# A minibinder against a DUF4258 domain-containing protein

The surface covered by the binder combined helix, strand and loop residues of a DUF4258 domain-containing protein from Hyphomicrobiales, with hydrophobic side chains lying among charged ones. The 69-residue minibinder met it mainly through its fourth helix.

Target sequence: MRKPLHFTLHAEPVMSERQLQRAWIERPVYEPEWREADPSGPPKERRYRRLPECDGRIVRVICLETETAIRIITAFLDRKARMPQ

Starting binder sequence: SIYALMMRLRRARRRSEIRRVQRDYRRLLRSPEGGRISEQAKQDFEDFKTAAHYEVEAAGGDEDEEANQ

This is the structural model for those sequences.
């Protein structure tokens, strides 16, 4: 069972402006290839996944998971992210 | 208003811009209007601040040295 995604007030216009499809956010959120703690501390974290549909670029999603939902704060197509080897 | 501060955060591309908004936010919270700001609005502001730091990082140098001028 998957927790629902809640897009924050900031995230909604970001997705529109960057033309980020919802599926491109859902995959790294539900199936991350790796995760990092956000510098501001838990429970915020970064979830990453390389997506073939984005020319193999990495989507980075900043999110905060609660007991009932995962809040999506923002997302990027991130050219600088490095997957640990 | 707190929403105007959020829009300034959305447009920020340097850390100094974020710091200025944060100072204005603290001033707003101490003002008489501060007691009328909902907890949801405060959470929204914190979300915008979190995102602004990432936007500055994504701008390729943040305040460190985007040809600092």
């Amino acid at each position: 069972m998957r927790k629902p995604l809640h897009f924050t007030l900031h995230a909604e216009p970001v997705m529109s402006e960057r033309q980020l499809q919802r599926a491109w956010i859902e995959r790294p959120v539900y199936e991350p290839e790796w995760r990092e703690a956000d510098p501001s501390g838990p429970p915020k974290e970064r979830r990453y996944r390389r997506l073939p549909e984005c020319d193999g670029r990495i989507v980075r999603v900043i999110c905060l998971e609660t007991e009932t939902a995962i809040r999506i704060i923002t997302a990027f197509l991130d050219r600088k992210a490095r997957m640990p080897q | 208003s707190i929403y105007a501060l959020m829009m300034r955060l959305r447009r920020a591309r340097r850390r100094s811009e974020i710091r200025r908004v944060q100072r204005d936010y603290r001033r707003l919270l101490r003002s008489p209007e501060g007691g009328r700001i909902s907890e949801q609005a405060k959470q929204d502001f914190e979300d915008f601040k979190t995102a602004a730091h990432y936007e500055v990082e994504a701008a390729g140098g943040d305040e460190d040295e985007e040809a600092n001028q």

All structures and binding effects were computed with a model, and none was measured. Each mutant was made from, and compared with, the best design up to that point, called the parent.

## Helices 1 and 4 of the binder

With the binder swap E39A, the complex was predicted to form about as readily as before. Neither glutamate nor alanine made steady contact with the target from this helix 4 position, which probably explains the tolerance. The starting design remained the parent.

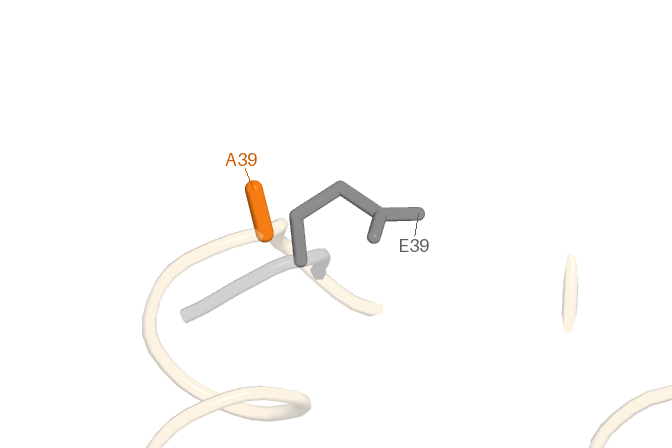
E39A, with the old side chain gray and the new one orange; target residues, blue in these close-ups, are too distant to appear here. These views use one predicted model apiece and draw its polar contacts as dashes; the text goes by what most predictions agree on, which may be fewer bonds.

The predicted effect of Q43F on affinity was detrimental. Q43, on helix 4, had rested against target R71, and the mutant could not be placed with confidence. A rigid aromatic ring may suit this charged spot less well than a flexible, polar amide. Q43 was retained.

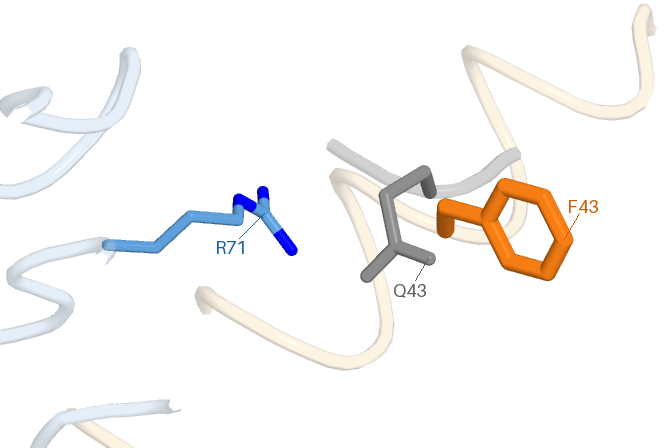
Q43F beside target R71.

When R10K and E46D were tried together, modelled binding rose. On helix 1, K10 preserved the salt bridge to target E17 but lost the arginine's packing against P13. On helix 4, D46 formed a salt bridge to target K44, whereas E46 had lacked a steady partner. Binder D47 also gained contact with target I73, while binder E55 lost contact with F76. The new bridge may have helped, but neither swap was tested alone. This mutant became the parent.

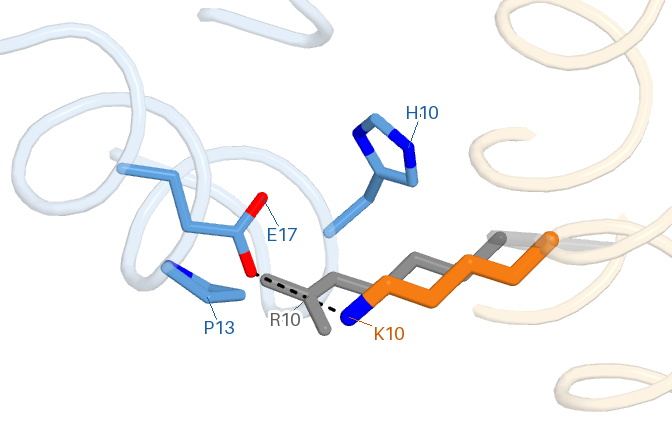
R10K near target H10, P13 and E17.

Following D44E and E55K, both on helix 4, the complex showed severely impaired binding in the model. D44 had packed against target L9, and E55 had paired with target R18. No reliable pose emerged. A lysine could repel R18, and a longer acid could fit poorly against L9, but the two effects could not be separated. Both swaps were discarded.

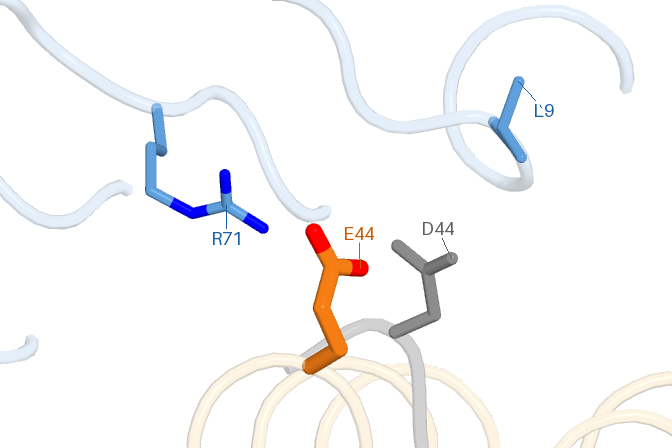
D44E with target L9 and R71.

D46I lowered predicted binding relative to the parent. Isoleucine cannot reproduce the aspartate's salt bridge to target K44, and the mutant's placement was uncertain. The result suggested that a short acid suited this position better than a hydrophobic side chain, and D46 stayed.

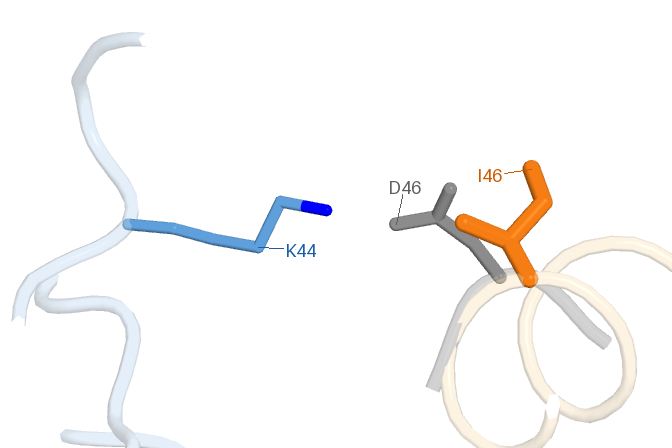
D46I beside target K44.

With D44V, the complex was expected to form less readily. Valine might seem a natural partner for target L9, which D44 had touched, yet no dependable pose was found. Its branched shape may have fitted poorly, although the contacts did not establish a cause. The swap was dropped.

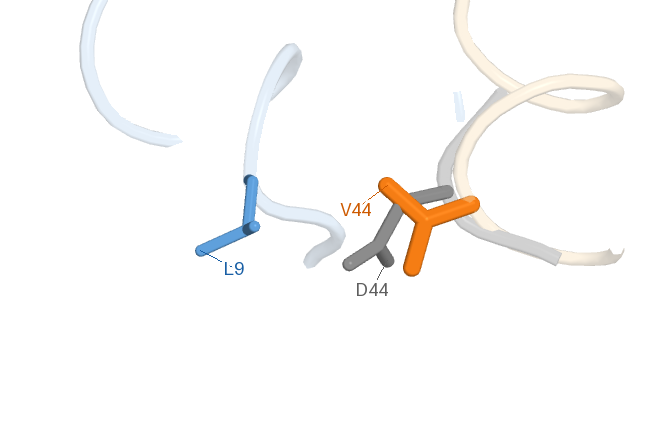
D44V beside target L9.

The computed effect of E55S on affinity was beneficial. The swap removed the salt bridge to target R18, and serine made no steady contact in its place. The contacts did not explain the gain, but they showed that this bridge was dispensable in the model. S55 was carried forward.

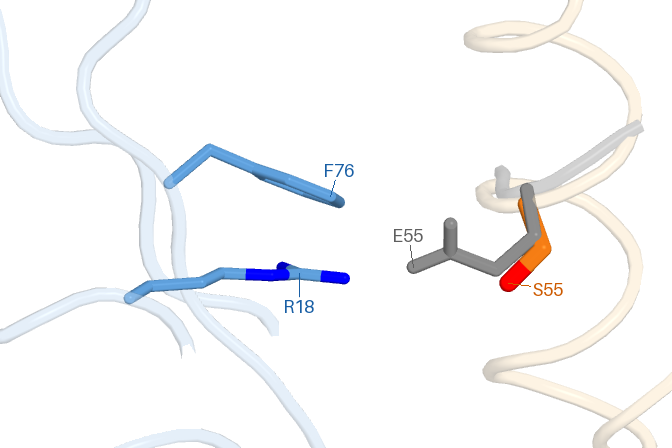
E55S near target R18 and F76.

D47G was tried next, and modelled binding dropped sharply. From helix 4, D47 had packed against target T8 and I73 and formed a salt bridge with R71. Glycine offers no side chain for these contacts and also tends to destabilize helices, either of which could explain why the pose became uncertain. The parent kept D47.

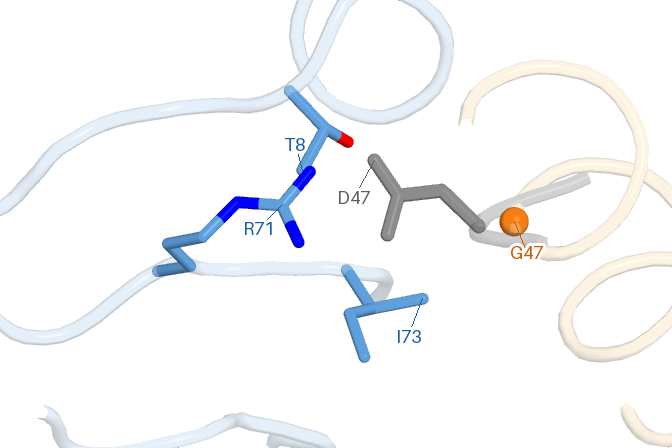
D47G with target T8, R71 and I73.

## The site around target D38, R46 and R60

Following Y54R, predicted binding was greatly impaired. Y54, on helix 4, had hydrogen-bonded to target D38 and R46 and packed against D38, R60, I62 and F76. The mutant had no trustworthy pose. Although arginine could in principle pair with D38, repulsion from R46 and R60 may have prevailed. The swap was not kept.

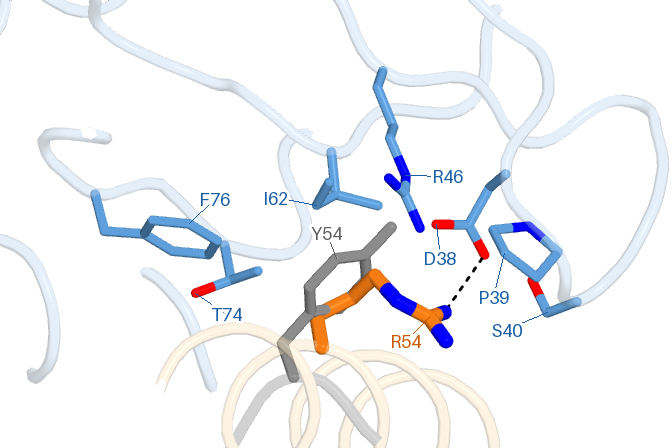
Y54R among target D38, R46, I62 and F76.

Y54K put computed binding far below that of the parent. Lysine likewise gave up the tyrosine's ring and hydroxyl for a long, positive side chain, and the model could not settle on a pose. This supported the inference that the target's arginines disfavored a nearby cation. The parent was unchanged.

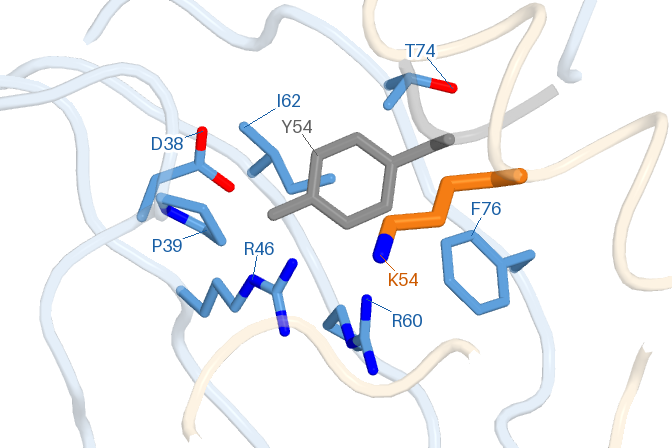
Y54K among target D38, R46, R60, I62 and F76.

With Y54N, the complex was predicted to form much more readily. Asparagine maintained the hydrogen bonds to target D38 and R46, added one to R60, and still touched I62 and F76. Binder E57, already paired with target R60, gained a salt bridge to R46, and binder A58 came to rest on F76. A neutral amide both donates and accepts hydrogen bonds, which probably suited this mixture of charges, and its smaller size may have let the helix sit closer. This mutant became the parent.

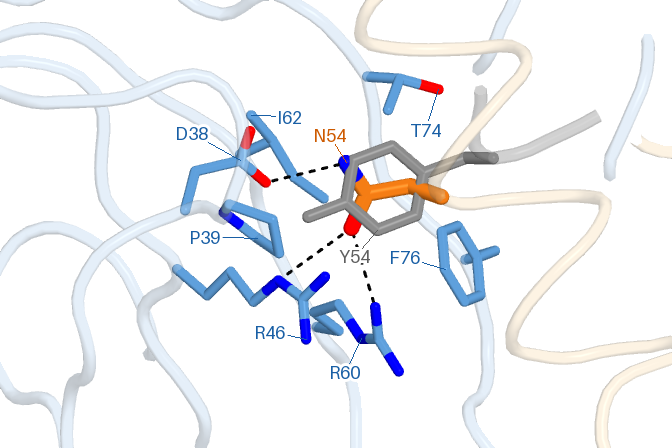
Y54N among target D38, R46, R60, I62 and F76.

The expected effect of N54E on affinity was detrimental. Glutamate formed salt bridges with target R46 and R60 and still packed against I62 and F76, but it placed a negative charge close to D38. Binder E57 also lost its bridge to R60. Repulsion and competition for that arginine may have outweighed the new pairings. N54 was retained.

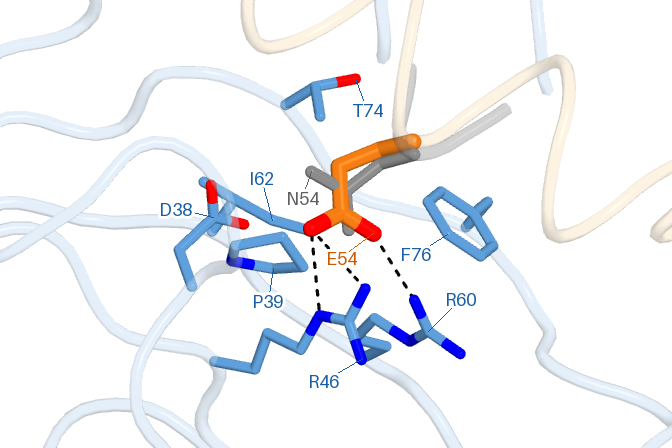
N54E among target D38, R46, R60, I62 and F76.

## Binder positions 54 to 63, from helix 4 into the loop

When E63D was tried, modelled binding held steady. This loop position had no lasting contact with the target as either acid, so shortening the side chain presumably mattered little. The parent kept E63.

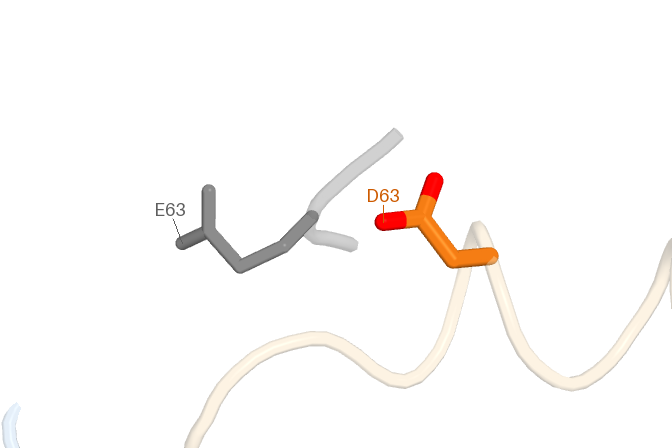
E63D, with the old binder laid onto the new pose and no target residue near enough to be drawn.

Following D62T, the complex showed essentially unchanged binding in the model. D62, in the loop, had packed against target K80 and formed a salt bridge with it, whereas threonine had no steady partner. The bridge apparently contributed little, as is common for exposed ion pairs between flexible segments. The swap was not adopted.

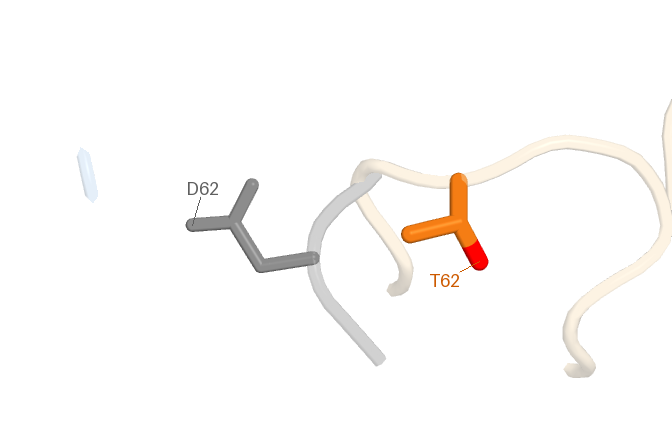
D62T, with the old binder laid onto the new pose and no target residue within drawing range.

A59N left predicted binding level with the parent. Both alanine and asparagine only grazed target K80 from helix 4, so the added amide seemed to find no useful partner. A59 stayed.

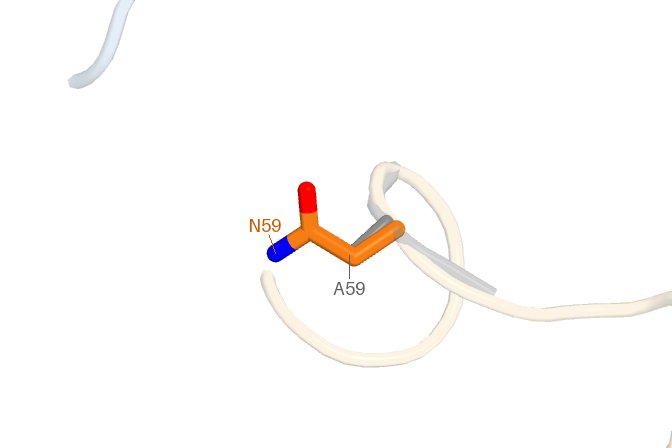
A59N, with no target residue close enough to be shown.

With N54R and D62E together, the complex was expected to form far less readily. N54 had hydrogen-bonded to target D38, R46 and R60, and D62 had paired with K80; the mutant's position could not be resolved. The arginine was the likelier cause, given the results of Y54R and D62T, though neither swap was isolated in this parent. Both were discarded.

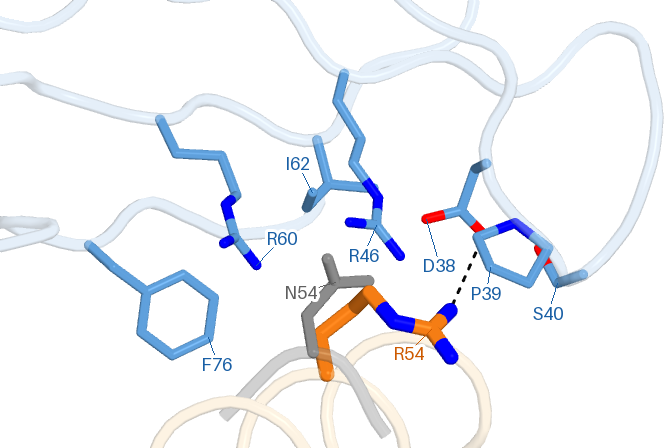
N54R among target D38, R46, R60, I62 and F76.

The predicted effect of N54L on affinity was strongly detrimental. Leucine touched only target I62, losing the contact with F76 and the hydrogen bonds to D38, R46 and R60. Because leucine is close to asparagine in size, the result suggested that compactness was insufficient without polar groups to satisfy these charged neighbors. The parent kept N54.

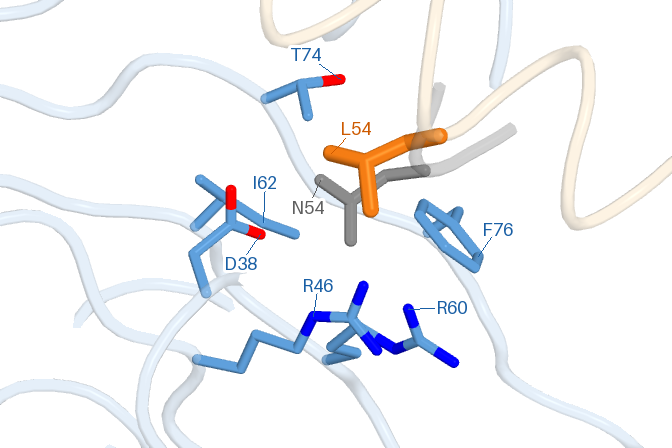
N54L among target D38, R46, R60, I62 and F76.

When the loop swaps G61D and D62S were tried together, computed binding held about steady. D61 brushed target K80 as lightly as glycine had, and S62 lost the aspartate's packing and salt bridge there. As with D62T, pairing with K80 appeared optional. Neither swap was carried forward.

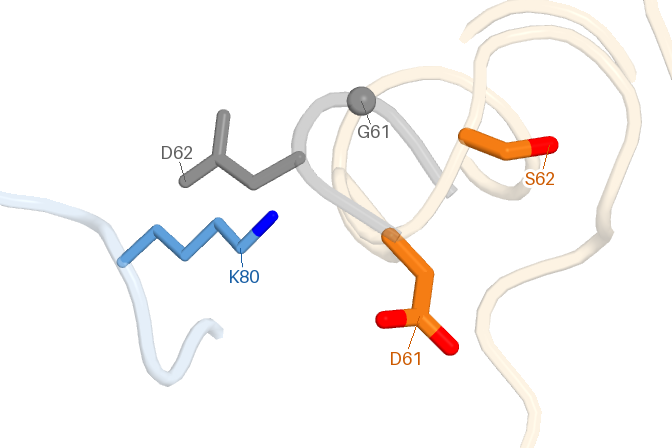
G61D and D62S near target K80, with the old binder laid onto the new pose.

## The interface as a whole

The best design carried R10K, E46D, E55S and Y54N. It was predicted to bind far better than the starting design, and its interface was modelled with confidence.

Final binder sequence: SIYALMMRLKRARRRSEIRRVQRDYRRLLRSPEGGRISEQAKQDFDDFKTAAHNSVEAAGGDEDEEANQ

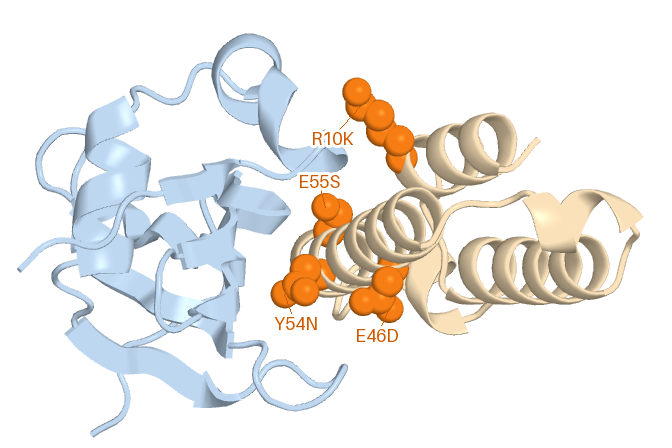
The whole final complex, with the target pale blue, the binder pale orange and the side chains that differ from the start as orange spheres.

The predictions favored an interface carried by helix 4, with a compact, neutral amide at binder position 54 hydrogen-bonding to target D38, R46 and R60. They also favored short acids at binder positions 46 and 47, facing target K44 and R71, along with Q43 against R71 and D44 against L9. Serine was preferred to glutamate at position 55, for reasons that remained unclear.

Other contacts in the best model were never varied alone. Binder K10 paired with target E17, and binder E57 with R46 and R60. Binder F48, T50, A51 and A58 covered target L9, H10, I73, T74 and F76. Positions 39, 59 and 61 to 63 tolerated the swaps tried there, leaving aside D62E, whose effect could not be separated from that of N54R.

The predictions argued against a charged or purely aliphatic side chain at position 54, glycine at 47, and hydrophobic replacements at 43, 44 and 46. They favored matching the whole local mixture of target charges over simply adding salt bridges.